The binder covered a largely helical surface of a Sel1 repeat family protein from Gammaproteobacteria, where aromatic and aliphatic side chains lay among polar and charged ones. The starting design, an 83-residue minibinder, met it with its second and third helices and a loop. All structures and binding effects here were computed, not measured.

Target: MRYSWLILLVLLVGCASRPSERAIINMPVSDVLPLAEEGDSNAMHALCYRYLYGEDGAQKNYETAFKWCEKSALTGQSSSLTLLAEMYYLGQYVKRDYDKAFTYYKKAAGKDHNHAQFMLFVMYNSGQSVEKDIKKAEYWIKRAARNGNPQAQKILRN

Starting binder: MIKVNLKELLKKAKDPEVLRHVANGVLAKSGGKVAIDKDGNVEVSAKELLDVLEIEKENAEDDGKPDSAKVIEQAIETVKELA

Predicted complex (target, then binder):
């Protein structure tokens, strides 16, 4: 009985209080924010995305987006690594920095994020942050296509 | 969604890096839903293209390239008329 009560308490607190990524998509900012403050990486990513694009009840705010993307990326969340890389690649809110963009895209690509893999193709093909390398570019576009990247699939089909 | 030829939009740019920065910026921003064909045609939301153009205008100003920034500003106005 003591053993069962302890297991039940842990399961109720741990499992019941952590919504899925899909459930977070449907939550208002007011419900997502406490989850993100408690360290839920998908909630942190959702806030980054919403503030970056001004969507789902968030007014566009690049500073707020950047702070949440940094926190989420520290957990290894591949979509946040990709958005953080995009901000450095473009110079959005932060000064353009191809070295930082490459670092974050490479981390996300290692987790099979297909857009990050496609951007490694772009960067190797253009020599951004790294020396131009057509063989590495081919490697990454093929991985991106295998992982469902539509632009990579279109390029390889032609 | 709009269909735009990036080479035509930026044809007045003397610096070839302007076209490259905008094209790669569009690819970076769109999450893989945008395709640029061999002739420079792209289908993209006007909002996303404007975001990239505004960023690249600021980058050109920061790099001390006011002529490039002026060409990009003209491109911004053209895209606003298409939207």
């Amino acid at each position: 009985m003591r053993y069962s009560w302890l297991i039940l308490l842990v399961l109720l607190v741990g499992c019941a209080s952590r919504p899925s990524e899909r459930a977070i998509i449907n939550m208002p900012v007011s419900d997502v924010l406490p989850l993100a403050e408690e360290g839920d990486s998908n909630a942190m990513h959702a806030l980054c995305y919403r503030y970056l694009y001004g969507e789902d009840g968030a007014q566009k705010n690049y500073e707020t987006a950047f702070k949440w993307c940094e926190k989420s990326a520290l957990t290894g969340q591949s979509s946040s690594l990709t958005l953080l890389a995009e901000m450095y690649y473009l110079g959005q809110y932060v000064k353009r920095d191809y070295d930082k963009a490459f670092t974050y895209y490479k981390k996300a690509a290692g987790k099979d994020h297909n857009h990050a893999q496609f951007m490694l193709f772009v960067m190797y093909n253009s020599g951004q942050s790294v020396e131009k390398d057509i063989k590495k570019a081919e490697y990454w576009i093929k991985r991106a296509a295998r992982n469902g990247n539509p632009q990579a699939q279109k390029i390889l089909r032609n | 969604m709009i269909k735009v030829n990036l080479k035509e939009l930026l044809k007045k740019a003397k610096d070839p890096e302007v076209l490259r920065h905008v094209a790669n910026g569009v690819l970076a921003k769109s999450g893989g839903k945008v395709a640029i064909d061999k002739d420079g045609n792209v289908e993209v939301s006007a909002k996303e293209l404007l975001d990239v153009l505004e960023i690249e205008k600021e980058n050109a100003e920061d790099d001390g390239k006011p002529d490039s920034a002026k060409v990009i500003e003209q491109a911004i106005e053209t895209v606003k008329e298409l939207a």

Each design was compared with its parent, the best design up to that point.

## Design 1: L27F, A35L, E58K

The binder's Leu27 rested against the target's Phe118 and Gln151, Ala35 touched Lys154 and hydrogen-bonded through its backbone to Gln151, and Glu58 had no lasting contact. The thing to know about these edits is that they greatly strengthened the predicted interaction, and all were carried forward.

Phe27 kept the same partners, Leu35 lay against Gln151 and Lys154, and Lys58 stayed free. The binder's Lys29 also reached the target's Tyr53 and Glu86. Larger hydrophobic side chains probably buried more surface, though no edit was isolated.

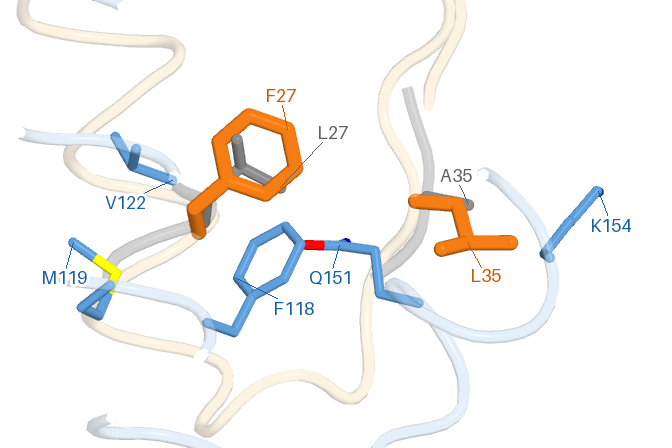
L27F and A35L near Phe118, Gln151 and Lys154, with old side chains gray, new ones orange and target residues blue. The close-ups each come from a single predicted structure, whose polar contacts are dashed; a bond that most other predictions lack is treated as absent in the text.

## Design 2: H21Q, A28K, V34T

The binder's His21 hydrogen-bonded to the target's Arg96. Ala28 nestled against Tyr89 and Met119 with a backbone hydrogen bond to His115, and Val34's backbone bonded to Gln151. The predicted effect on binding was severely detrimental.

No reliable complex emerged. A long, charged lysine may have been unable to replace the methyl group of Ala28.

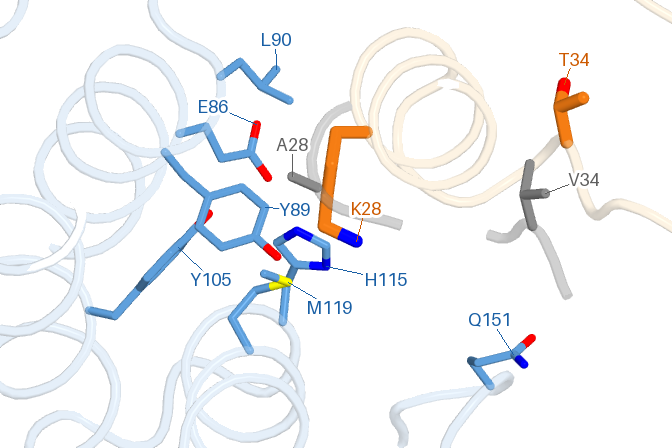
A28K and V34T near the target's Tyr89, His115, Met119 and Gln151.

## Design 3: R20H, V34S, D51Q

The binder's Arg20 grazed the target's Ser126, Val34 bonded to Gln151, and Asp51 formed a salt bridge with Lys60. Taken as a whole, this variant was expected to bind less tightly than the parent.

His20 made no stable contact, Ser34 touched Pro150, and Gln51 only brushed Lys60. Losing the salt bridge, along with the His21 and Lys29 contacts to the target's Arg96 and Tyr53, may have outweighed gains elsewhere.

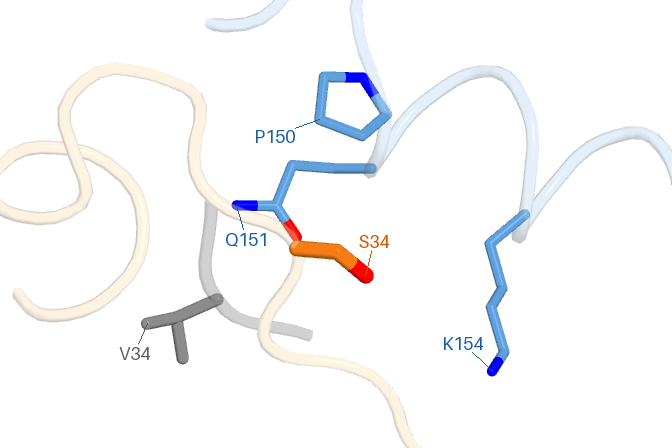
V34S near the target's Pro150, Gln151 and Lys154.

## Design 4: N24F, V34Q, N59Q

The binder's Asn24 hydrogen-bonded to the target's Tyr89 and touched Val122, Val34 bonded to Gln151, and Asn59 bonded to the backbone of Leu90. These changes sharply decreased the binder's predicted affinity.

The variant could not be placed with confidence. Phenylalanine lacks asparagine's hydrogen-bonding amide and glutamine holds it farther out, so either swap could have been costly.

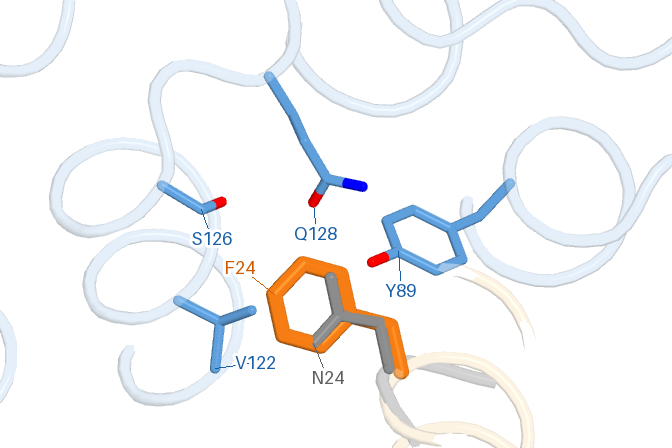
N24F near the target's Tyr89, Val122 and Ser126.

## Design 5: A28Y

This edit put an aromatic ring where the binder's Ala28 met the target's Tyr89 and Met119. It greatly weakened the modelled interaction.

No dependable binding arrangement remained, and this time a single edit was responsible. The helix probably sat too close to the target to admit a ring.

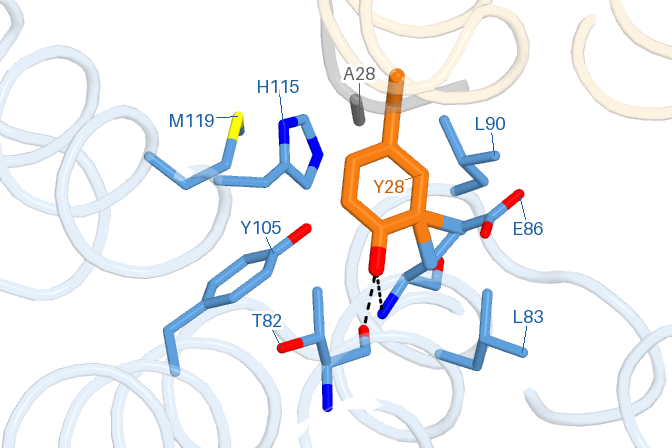
A28Y near the target's Leu90, Tyr105, His115 and Met119.

## Design 6: F27K, A28W, K47R

The binder's Phe27 and Ala28 lay against the target's Phe118, Gln151, Tyr89 and Met119, while Lys47 hydrogen-bonded to the backbone of Tyr53. The computed effect on binding was strongly unfavorable.

The complex was too uncertain to interpret. Tryptophan likely crowded the site as tyrosine had, and Lys27 gave up aromatic packing.

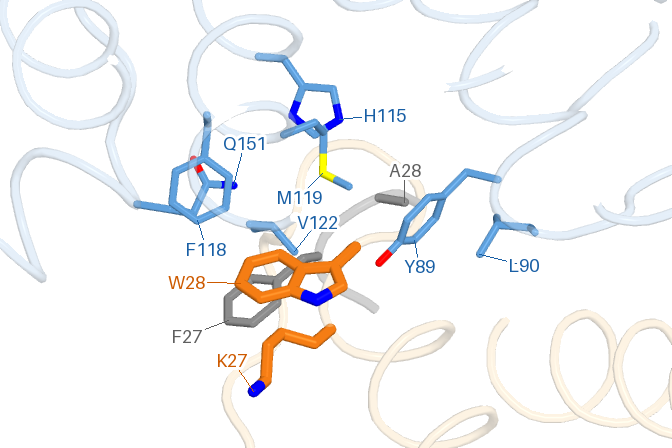
F27K and A28W near the target's Tyr89, Phe118 and Met119.

## Design 7: K47G

This edit removed the binder side chain that bonded to the backbone of the target's Tyr53. By prediction, the variant may well bind about as tightly as the parent, which was retained.

Gly47 made no lasting contact, but the backbone of the binder's Lys29 now bonded to Tyr53, perhaps compensating. The lysine at position 47 appeared dispensable.

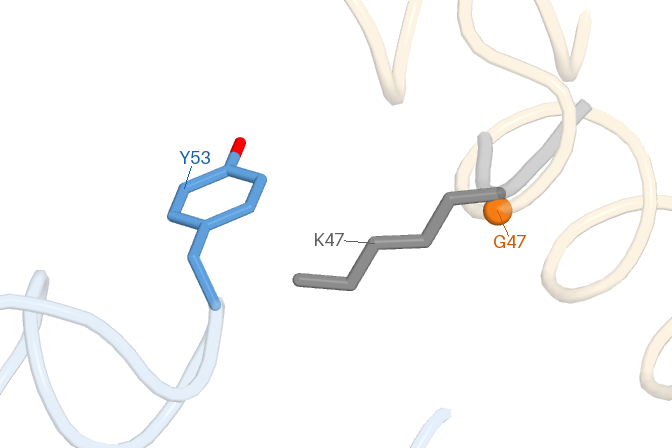
K47G near the target's Tyr53.

## Design 8: A28G, L35S

The binder's Ala28 touched the target's Tyr89 and Met119, and Leu35 leaned on Gln151 and Lys154. Shrinking both markedly decreased the predicted affinity.

No trustworthy complex was found. Both edits removed hydrophobic surface, and glycine may also have loosened the helix.

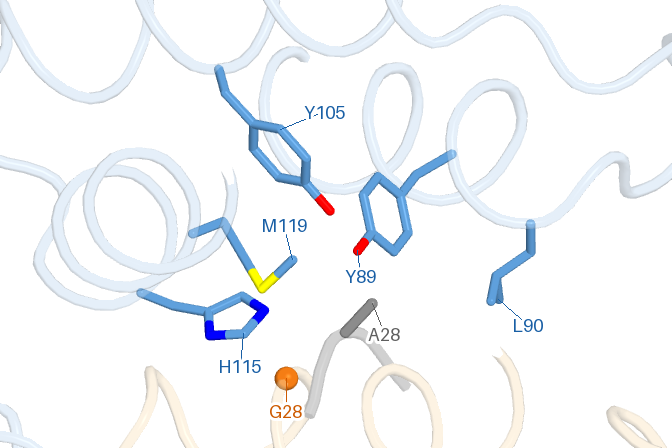
A28G, overlaid on the parent's pose, near the target's Tyr89, His115 and Met119.

## Design 9: A28K, V34L

Lysine again replaced the binder's Ala28 beside the target's Tyr89 and Met119, while leucine replaced Val34, whose backbone bonded to Gln151. The pair greatly weakened the predicted interaction.

The binder's placement was again uncertain. Sharing this result with design 2 pointed toward Lys28, although both designs also altered Val34.

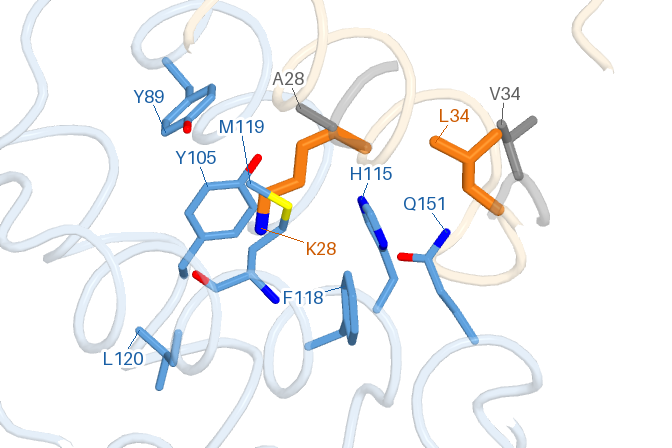
A28K and V34L, overlaid on the parent's pose, near the target's Tyr89, Met119 and Gln151.

## Design 10: F27L, D51G, N59E

The binder's Phe27 contacted the target's Phe118 and Gln151, Asp51 paired with Lys60, and Asn59 bonded to Leu90's backbone. The modelled effect on binding was highly detrimental.

No credible complex formed. Reverting to Leu27, removing a salt bridge and losing Asn59's hydrogen-bond donor could each have contributed.

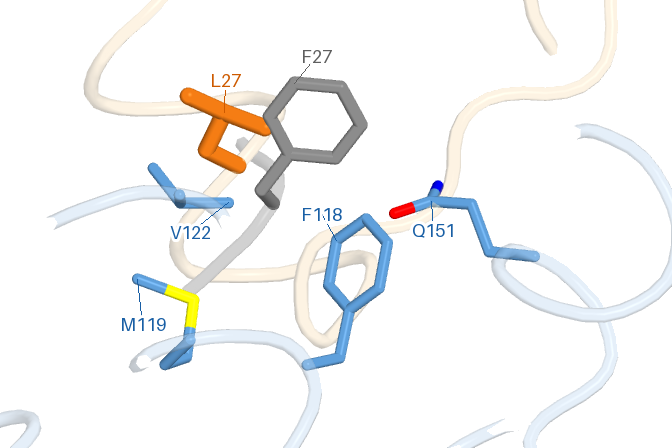
F27L, overlaid on the parent's pose, near the target's Phe118, Val122 and Gln151.

## Design 11: S30G, V44I

Neither the binder's Ser30, in a loop, nor Val44, in a strand, had a persistent target contact. The variant was predicted to bind more tightly than the parent, and both edits were kept.

Gly30 made a backbone hydrogen bond to the target's Tyr53, while Ile44 stayed off the interface. The binder's Ala28 gained contact with Leu90, although His21 left Arg96 and Lys29 left Glu86. Glycine's flexibility may have let the loop settle closer, but Ile44 could also have helped from within the fold.

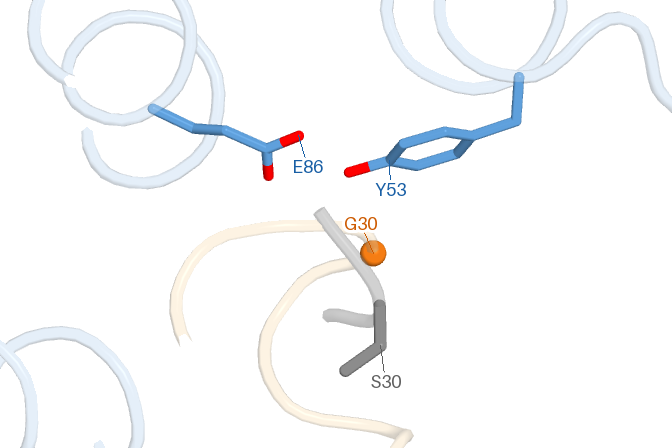
S30G near the target's Tyr53 and Glu86, with the earlier binder overlaid on the new pose.

## Design 12: A28V, I55L, N59T

The binder's Ala28 now touched the target's Tyr89, Leu90 and Met119. Ile55 rested on Leu90 and Gln92, and Asn59 contacted Leu90 and Arg96. These changes steeply decreased the computed affinity.

No reliable fit emerged. Even valine may have been too bulky at position 28, though all three edits altered residues touching Leu90.

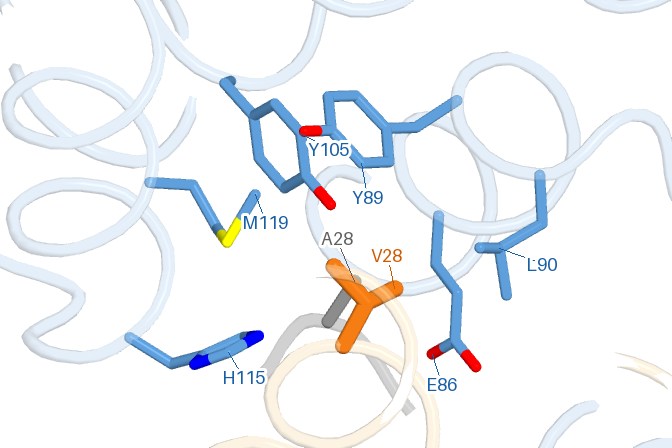
A28V near the target's Tyr89, Leu90 and Met119.

## Design 13: K47L, E56M, N59R

The binder's Lys47 skimmed the target's Lys60, Glu56 formed a salt bridge with Arg96, and Asn59 touched Arg96 and bonded to Leu90. The edits greatly weakened the predicted interaction.

The binding geometry was unresolved. Removing an acid and adding an arginine beside Arg96 plausibly turned attraction into repulsion.

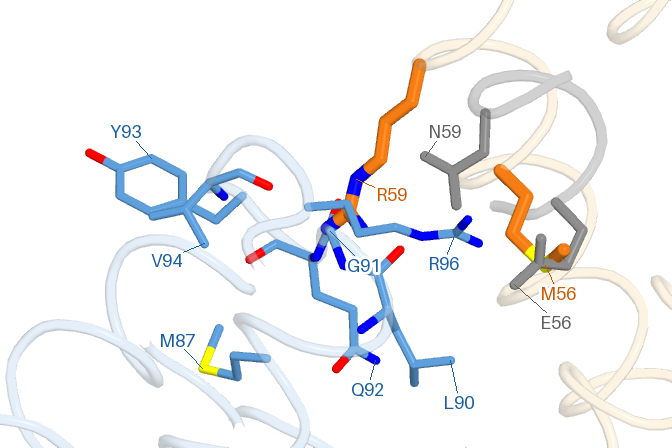
E56M and N59R, overlaid on the parent's pose, near the target's Leu90, Gln92 and Arg96.

## Design 14: A28D, G32L, D51E

The binder's Ala28 sat against the target's Tyr89, Leu90 and Met119, Gly32 lightly touched His115, and Asp51 paired with Lys60. The expected effect on binding was severely detrimental.

No convincing complex resulted. Burying aspartate among hydrophobic groups was a likely penalty, and leucine may have distorted the glycine-rich loop.

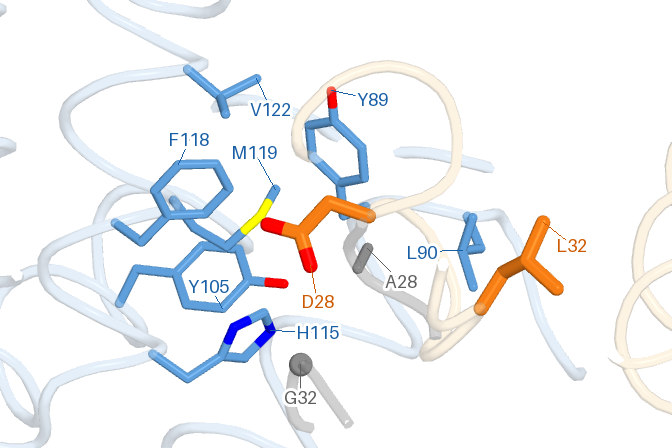
A28D and G32L, overlaid on the parent's pose, near the target's Tyr89, His115 and Met119.

## Design 15: K29F

The binder's Lys29 lay against the target's Tyr53, no longer paired with Glu86. Taken alone, K29F was predicted to bind far more tightly than the parent, and it was kept.

Phe29 still contacted Tyr53, probably offering a better aromatic fit. The backbones of the binder's Gly31 and Gly32 gained hydrogen bonds to Glu86 and His115, respectively, while Glu56 lost its salt bridge with Arg96.

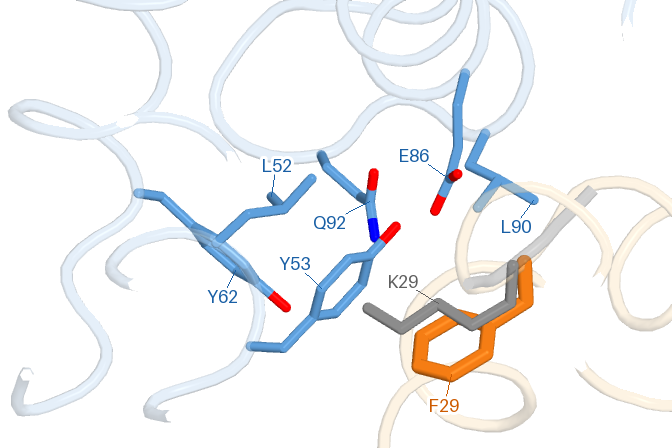
K29F near the target's Tyr53, Glu86 and Leu90.

## What the target wants

Design 15 was the best overall, with a confidently modelled interface and far stronger predicted binding than the start. It carried L27F, K29F, S30G, A35L, V44I and E58K.

Final binder: MIKVNLKELLKKAKDPEVLRHVANGVFAFGGGKVLIDKDGNVEISAKELLDVLEIEKKNAEDDGKPDSAKVIEQAIETVKELA

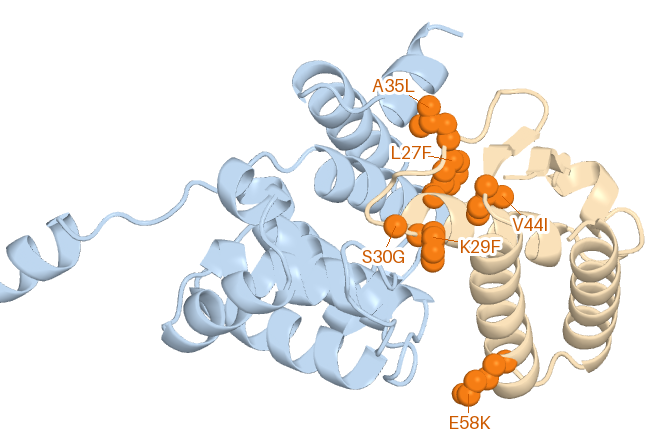
The final complex, with the target pale blue, the binder pale orange and side chains changed from the start as orange spheres.

The predictions favored a small alanine at binder position 28, against the target's Tyr89, Leu90 and Met119, flanked by aromatic rings: Phe27 on Phe118 and Phe29 on Tyr53. They also favored glycines at 30 to 32, whose backbone bonded to Tyr53, Glu86 and His115, and a hydrophobic Leu35 against Pro150, Gln151 and Lys154. Of these gains, only Phe29's was isolated.

Around that center, the favored design kept Asn24 by the target's Tyr89 and Ser126, Ile55 on Leu90, and Asn59 bonded to Leu90's backbone. Opposite charges lined the interface, with the binder's Lys33, Asp51 and Asp63 meeting the target's Glu55, Lys60 and Arg96.

Above all, the predictions argued against replacing Ala28, since every design that did so fared far worse. Changes to Val34, Asp51 or Asn59 also accompanied weaker predicted binding, but always alongside other edits, so those cautions were less certain.